The target is a DUF4352 domain-containing protein from Cyanophyceae.

Target sequence: MLPYLTAFLLLSGLPPEPQAFPSPSVQGPGPTIQLVAEKEPNAKIVRVTAAQIQSEQIAGAWFYTLKVNAVNNTSGTVNKVFINYEIYAPNSQKLLFAGKAALQPQNLLTGEEGRAQLMVNQGGRVKVTLVEWISPEKGYKTYEQMQEFP

Starting minibinder: QRLRRRLSKEALRKILEKLRELKENQGGSDNKDQVLPIPVYNDDGEKYDEFEGNTIEELIEKIEELLQ

Predicted complex (target, then binder):
């Protein structure tokens, strides 16, 4: 019993709230249609291609780092790309945190990949909800990716 | 009153090194306004300390002061 509890604490990167692990609500089949549509490579949007939270314990302190990759599939340069994300508790629908990550570099040519790496407050399951960018020609644009990684 | 456990200087140096790495990798200022407390947990999974600041730079400065 103890080894499994210890491994869970180390892997999740989130201290267990006492008795507070939410019941998982994603056990039913997810809507696969949206995932298939979001994987179409020719959409004229900025799309997140990878997102993950890495956890590391250093001297008793837990560090959580969100790493995001996204690609500019639009026909022109975009700038100020922001990735809206949500962090959920393991095996549940409990939302733990919602935030935004800014990509670097701030200007992406068509076909270029941008990256964000930032500290976050906890580990968990990452869902990308909305991608935002500025098109110099078309103004503010969004894409509702709504995709959990992995 | 909650008591804070003092971390050894070796522990603080390791944490400082990680924070400096994250500062270098975080890039532009657009990501700097996120408040990022760093909790420290005991073996029972209870939080007994944390590093608080408004930015990674503030956390670095606080730890550098503790190492003086």
């Amino acid at each position: 019993m103890l080894p499994y509890l210890t491994a869970f604490l180390l892997l999740s990167g989130l201290p267990p709230e006492p008795q507070a692990f939410p019941s998982p609500s994603v056990q039913g089949p997810g809507p696969t249609i949206q995932l298939v549509a979001e994987k179409e490579p020719n959409a004229k949007i900025v799309r997140v291609t990878a997102a993950q939270i890495q956890s590391e314990q250093i001297a008793g302190a837990w560090f959580y780092t969100l790493k995001v990759n996204a690609v500019n599939n639009t026909s022109g340069t975009v700038n100020k790309v922001f990735i809206n994300y949500e962090i959920y508790a393991p095996n549940s629908q409990k939302l733990l945190f919602a935030g935004k990550a800014a990509l670097q570099p701030q200007n992406l040519l068509t076909g270029e990949e941008g990256r964000a790496q930032l500290m976050v407050n906890q580990g968990g399951r990452v869902k990308v909800t909305l991608v935002e960018w500025i098109s110099p020609e078309k103004g503010y644009k969004t894409y509702e990716q709504m995709q959990e990684f992995p | 009153q909650r008591l804070r456990r003092r971390l050894s200087k070796e522990a603080l140096r390791k944490i400082l090194e990680k924070l400096r790495e994250l500062k270098e990798n975080q890039g532009g200022s657009d990501n700097k306004d996120q408040v990022l407390p760093i909790p420290v947990y005991n073996d029972d999974g209870e939080k007994y300390d944390e590093f608080e600041g408004n930015t990674i730079e503030e956390l670095i400065e606080k730890i550098e002061e503790l190492l003086q």

All structures and outcomes here were predicted computationally, and none was tested in the lab.

The first design carried Gln26Asn/Tyr41Leu. The binder's Gln26, in a loop, had rested against the target's Leu118, while Tyr41, on the binder's strand, had formed a backbone hydrogen bond with the target's Gly60 and leaned on its Trp62. The pair was predicted to impair binding. No reliable complex emerged, so the cost could have come from the shorter amide, the missing ring or both.

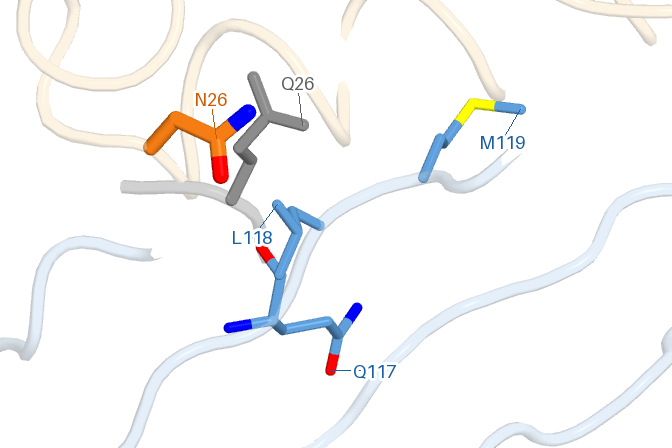
Gln26Asn near the target's Gln117, Leu118 and Met119, with the old side chain in gray, the new one in orange and target residues in blue. In every panel, a dashed line is a polar contact in that particular model; only those that persist from model to model count as bonds in the text.

Next came Ala11Ser/Asn31Gln. Ala11, in the first helix, had only grazed the target's Ala59, and the loop residue Asn31 had touched the target's Ala102 and hydrogen-bonded to its backbone. These substitutions were predicted to be harmless but brought no gain, and the starting design stayed in place. Ser11 remained peripheral, and Gln31 bonded to the target's backbone at Lys100 instead, probably an even trade.

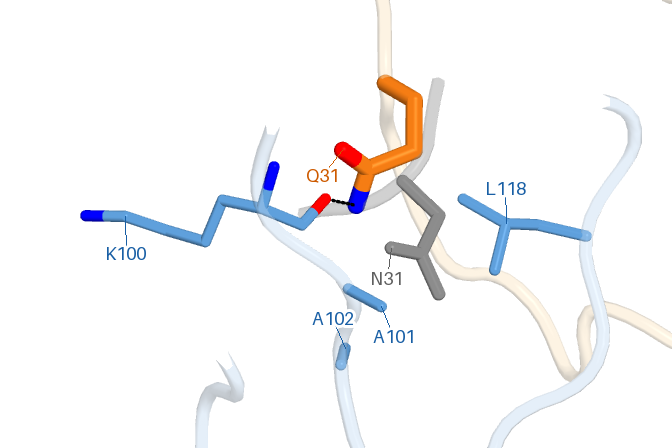
Asn31Gln with the target's Lys100, Ala101, Ala102 and Leu118, the old binder overlaid on the new pose.

Gln26Leu/Val40Arg replaced the glutamine beside the target's Leu118 and a strand valine that had brushed the target's Gly60 and Ala61. The combination was computed to be unfavorable, and the binder's placement became uncertain. Losing the amide may have mattered, or a long, charged arginine may have fitted poorly so near the paired backbones.

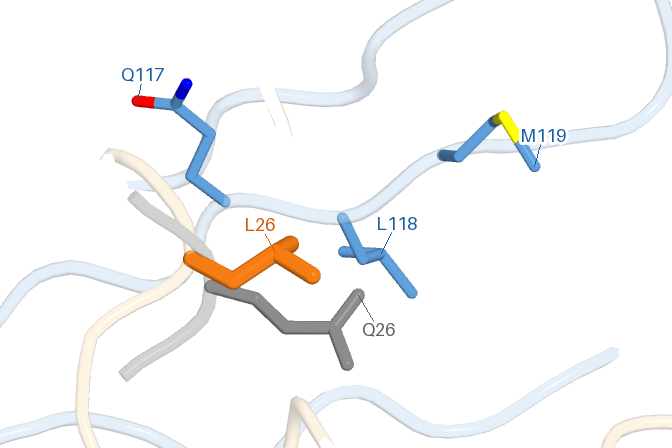
Gln26Leu alongside the target's Gln117, Leu118 and Met119.

Leu7Trp enlarged a residue just ahead of the first helix that had scarcely reached the target's Ala59. Predicted binding was essentially unchanged, and the substitution was not kept. The tryptophan made the same glancing contact, suggesting that there was little surface here for a large ring to cover.

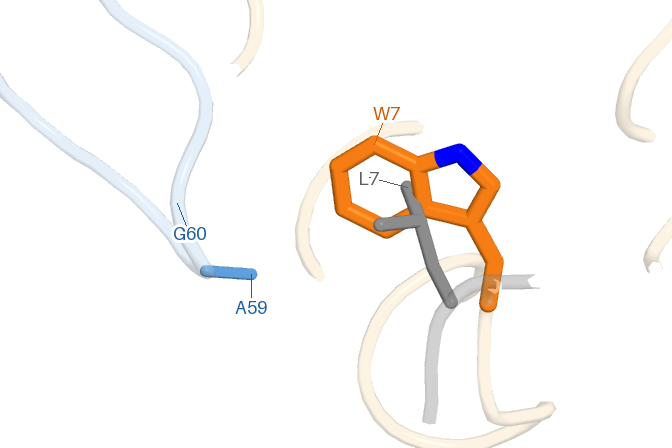
Leu7Trp near the target's Ala59 and Gly60.

In Lys18Ser/Gln26Met, the contact with the target's Leu118 was altered again, along with a lysine in the first helix. Lys18 had formed a salt bridge with the target's Glu56 and lain against its Ile58 and Phe63. This design was predicted to diminish binding and gave no dependable structure of the complex. Serine has neither lysine's charge nor its long hydrocarbon stem, a plausible explanation, though Met26 may have contributed.

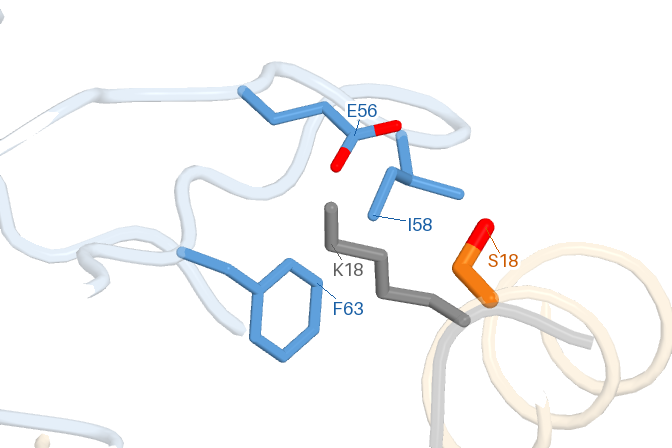
Lys18Ser with the target's Glu56, Ile58 and Phe63.

Lys14Ile changed a helix residue that had made only faint contact with the target's Ile58. The substitution was predicted to be harmful, and the binder could not be positioned with any certainty. So light a contact did not explain the result, although isoleucine's branched side chain may have suited the helix less well.

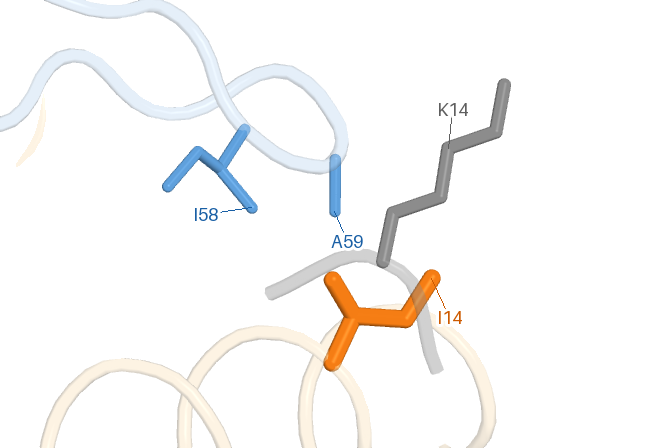
Lys14Ile beside the target's Ile58 and Ala59.

Lys18Phe/Gly28His introduced rings at two sites. Lys18 had engaged the target's Glu56, Ile58 and Phe63, whereas Gly28, in the loop, had just skimmed the target's Gln104. Together they were predicted to impair binding, leaving the docking unresolved. Like serine, phenylalanine could not form the salt bridge, which may have been the shared problem, but the histidine's part was unknown.

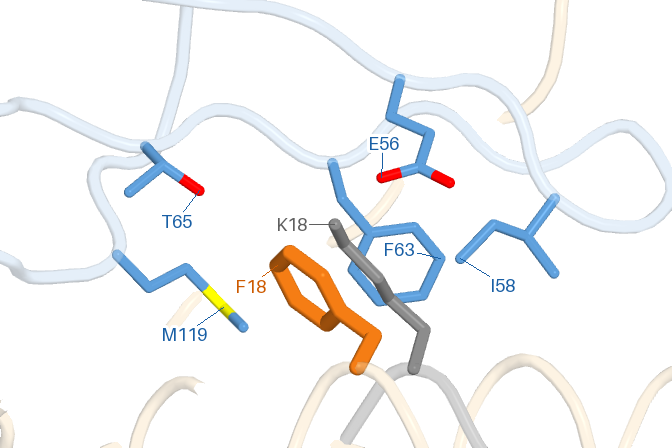
Lys18Phe among the target's Glu56, Ile58, Phe63, Thr65 and Met119.

Gly28Tyr, made alone, replaced the same glycine near the target's Gln104. It was predicted to boost binding greatly, and this became the best design so far. The tyrosine settled against the target's Phe82. Elsewhere, the binder's Pro37 and Leu59 picked up contacts with the target's Asn121 and Met119, respectively, while the binder's Ile15 moved off the target's Ala59. Pairing one aromatic ring with another probably anchored the loop, and removing a flexible glycine may have steadied it too.

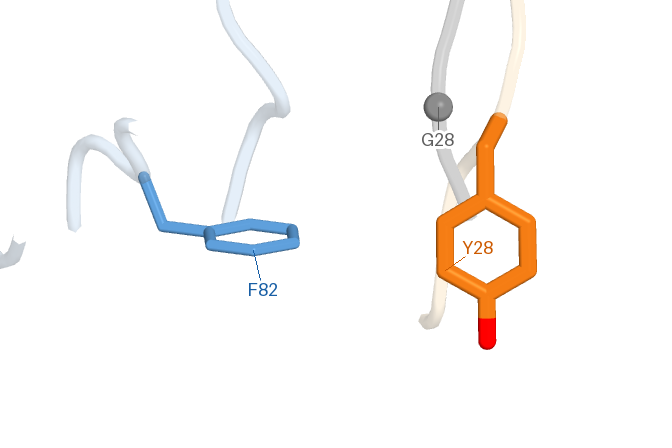
Gly28Tyr and the target's Phe82, with the old binder superimposed on the new pose.

With Tyr28 in place, the next design added Ile15Val/Ser29Ala. Ile15, in the first helix, had sat against the target's Ala61 and Phe63, and Ser29, in the loop, had lightly touched the target's Lys100. The pair was computed to be neutral and was set aside. Val15 retained Phe63, and Ala29 brushed the target's Lys100, Ala101 and Leu118. The binder's Asp30 gained a hydrogen bond to the Lys100 backbone as its Asn31 lost one, so the small shifts may have canceled out.

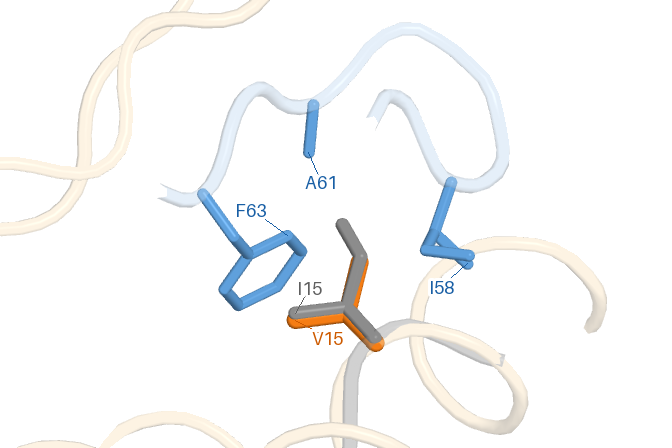
Ile15Val with the target's Ile58, Ala61 and Phe63, the old binder overlaid on the new pose.

Leu19His/Tyr41Val altered both helix and strand. Leu19 had pressed against the target's Phe63, and Tyr41 had met the target's Gly60 and Trp62. Relative to the best design so far, this was predicted to diminish binding severely, and no trustworthy arrangement of the two proteins was found. A polar histidine could have disrupted the hydrophobic packing around Phe63, but this design alone could not separate that from the loss of the tyrosine.

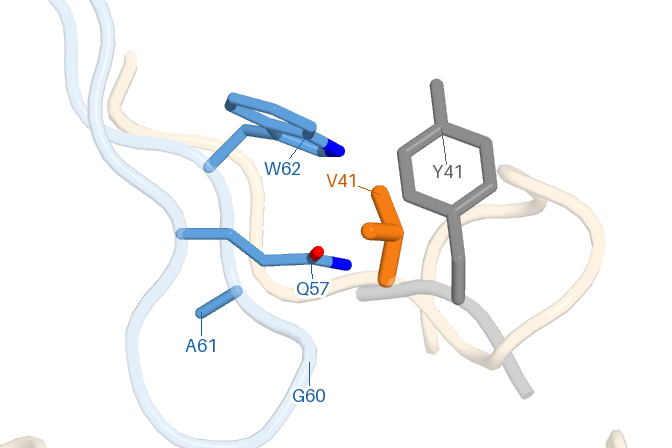
Tyr41Val near the target's Gln57, Gly60, Ala61 and Trp62, with the variant placed on the earlier design's pose.

Lys14Arg/Leu36Arg followed. In the best design so far, Lys14 had contacted the target's Ala59, and the strand residue Leu36 had nestled against the target's Met119, Val120 and Asn121. The two arginines were computed to be unfavorable. Arg14 shifted to the target's Ile58, and Arg36 kept only Asn121. The binder's Ile15 regained the target's Ala59, but its Asn31, Pro37 and Leu59 lost their holds on the target's Lys100, Asn121 and Met119, respectively. Putting a charge on a hydrophobic patch seemed the likelier cause, though neither substitution was tested alone.

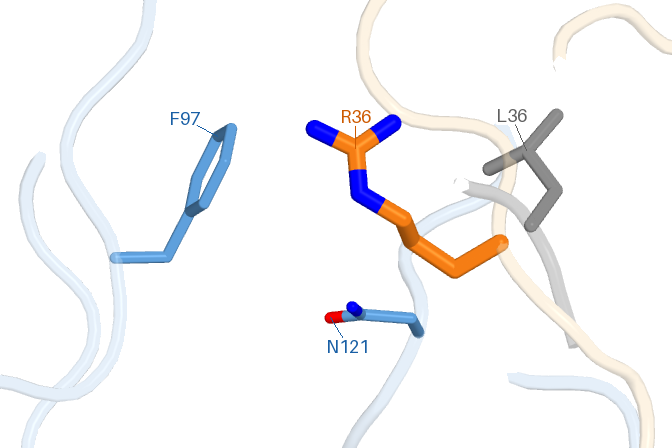
Leu36Arg with the target's Phe97 and Asn121, the old binder superimposed on the new pose.

Ser29Gly removed a loop side chain that had hardly touched the target's Lys100. It was predicted to make no real difference and was not adopted. Glycine stayed at the fringe of Lys100, while the binder's Asn25 slipped off the target's Gln117. The serine side chain apparently contributed little.

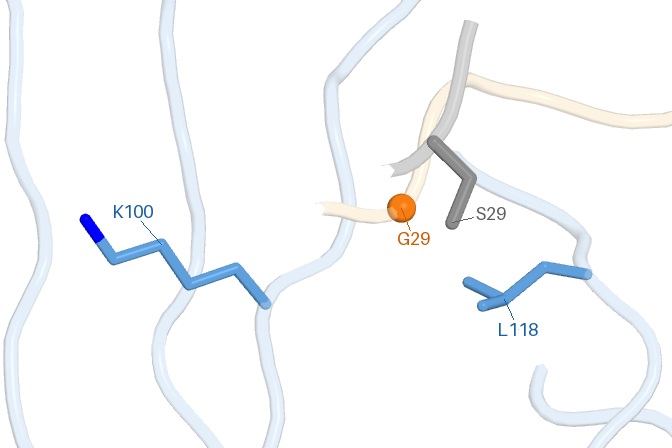
Ser29Gly near the target's Lys100 and Leu118.

Ile56Glu changed a residue in the binder's second helix that had leaned on the target's Met119. This substitution was predicted to be harmful. The glutamate still reached Met119, but the binder's Gln26 lost a hydrogen bond to that residue's backbone, and its Asn25 left the target's Gln117. A carboxylate is costly to bury beside a methionine, and it may have unsettled the neighboring loop.

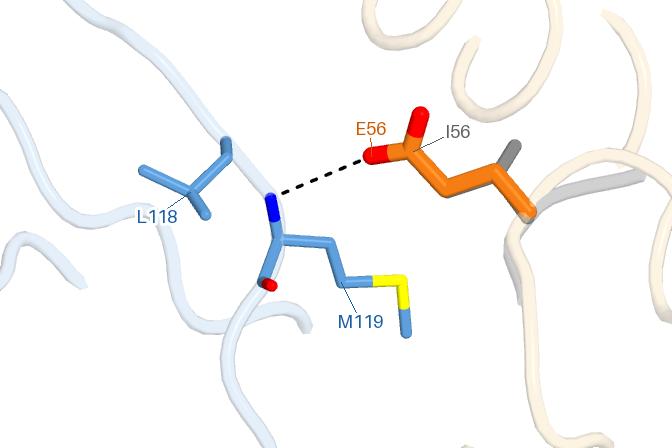
Ile56Glu beside the target's Leu118 and Met119.

Tyr41Val was then tried by itself, at the strand position that had bonded to the target's Gly60 and rested on its Trp62. It was predicted to be harmless, with no advantage over the best design so far. Valine preserved both interactions, though the binder's Asn25 lost touch with the target's Gln117. A backbone hydrogen bond needs no ring, and valine suits strands well. This pointed to Leu19His as the probable source of the earlier pair's large predicted loss.

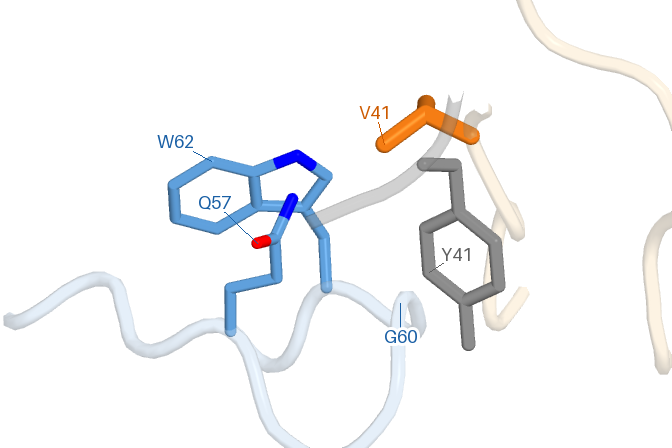
Tyr41Val with the target's Gln57, Gly60 and Trp62.

Pro37Ile/Ile38Val changed adjacent strand residues. Pro37 had lain against the target's Asn121, and Ile38 against the target's Ala61, Phe63 and Met119. The pair was predicted to improve binding substantially and joined Tyr28 in the best design so far. The backbone of Ile37 now hydrogen-bonded to Asn121, while Val38 kept only Phe63, and the binder's Leu36 gave up the target's Val120. Proline lacks a backbone NH, so replacing it may have allowed the new bond and a more regular strand. The smaller valine might also have eased the fit, and the credit could not be divided.

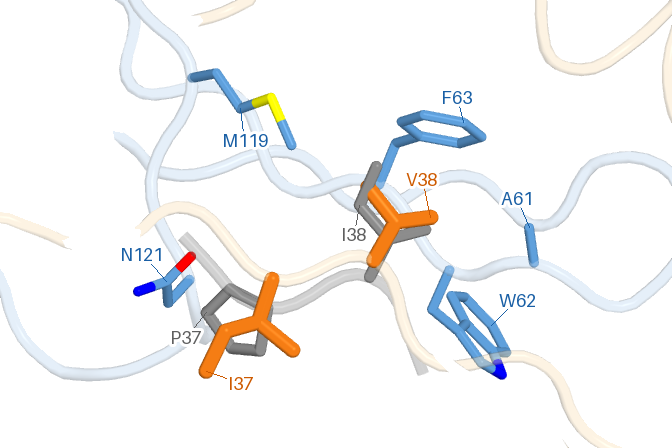
Pro37Ile/Ile38Val with the target's Ala61, Trp62, Phe63, Met119 and Asn121.

On that background, Pro39Trp replaced the strand's remaining proline, whose backbone had hydrogen-bonded to that of the target's Trp62. The change was computed to be neutral, and the proline stayed. Tryptophan made the same bond and added no side-chain contact, suggesting that this position worked mainly through its backbone.

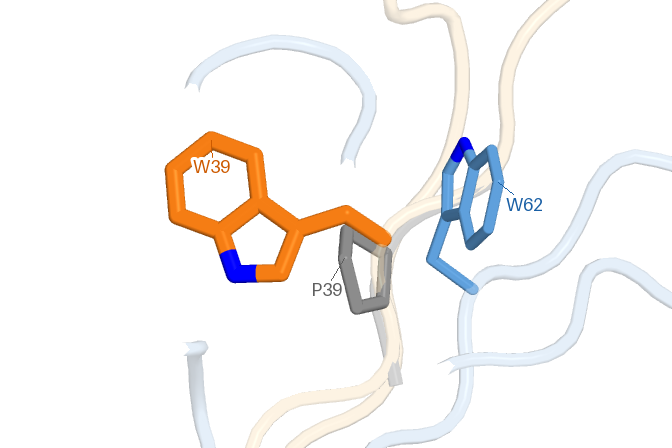
Pro39Trp next to the target's Trp62.

Ala11Asp placed a charge on a helix residue that had only skirted the target's Ala59. Predicted binding stayed about level, so it was not carried forward. The aspartate made fuller contact with Ala59, but alanine offered no charged partner, and this edge of the interface seemed tolerant of small polar residues.

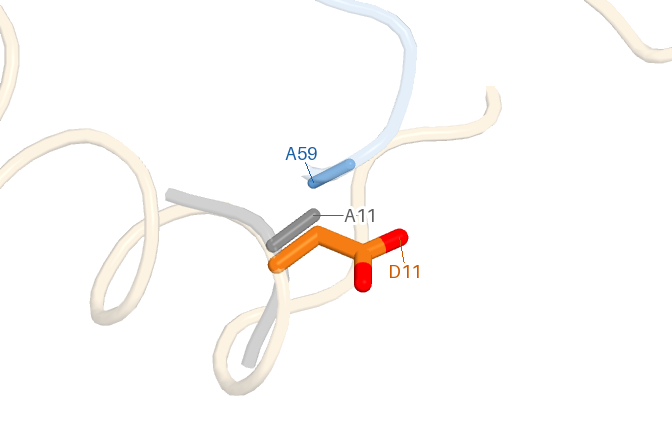
Ala11Asp beside the target's Ala59.

The best design overall carried Gly28Tyr/Pro37Ile/Ile38Val. It was predicted to bind far better than the starting minibinder, and its interface was modeled with confidence.

Final sequence: QRLRRRLSKEALRKILEKLRELKENQGYSDNKDQVLIVPVYNDDGEKYDEFEGNTIEELIEKIEELLQ

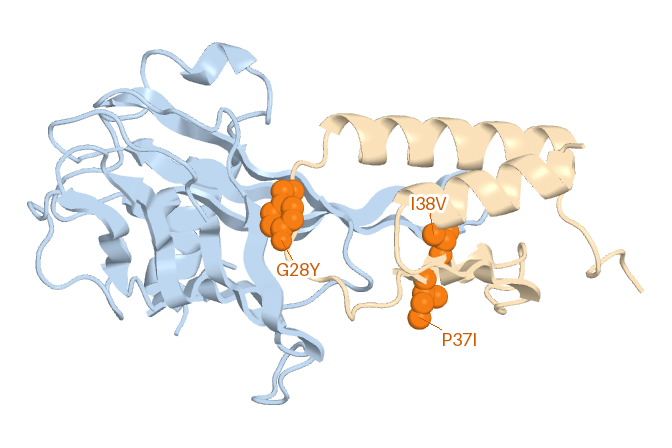
The whole final complex, with the target in pale blue, the binder in pale orange and the side chains that differ from the start as orange spheres.

Taken together, the predictions favored a hydrophobic cover for the target's Phe63 and Met119, supplied by the binder's Leu19, Leu22, Leu36, Val38, Ile56 and Leu59. Beside that patch, the binder's Lys18 offered a long, positive side chain for the target's Glu56. In the binder's loop, the clearest single gain came from tyrosine at position 28, facing the target's Phe82, while Asn31 added hydrogen bonds to the target's Tyr85 and Lys100.

Along the binder's strand, the predictions favored backbone hydrogen bonding, from position 37 to the target's Asn121 and from positions 39 and 41 to its Trp62 and Gly60. Isoleucine and valine together suited binder positions 37 and 38, whereas positions 39 and 41 tolerated quite different side chains, as did the peripheral positions 7, 11 and 29.

The predictions argued against glutamate at binder position 56 and isoleucine at 14. They also cautioned against polar or charged residues at 19 and 36 and against replacing Lys18 or Gln26, although those changes were only ever seen alongside another substitution.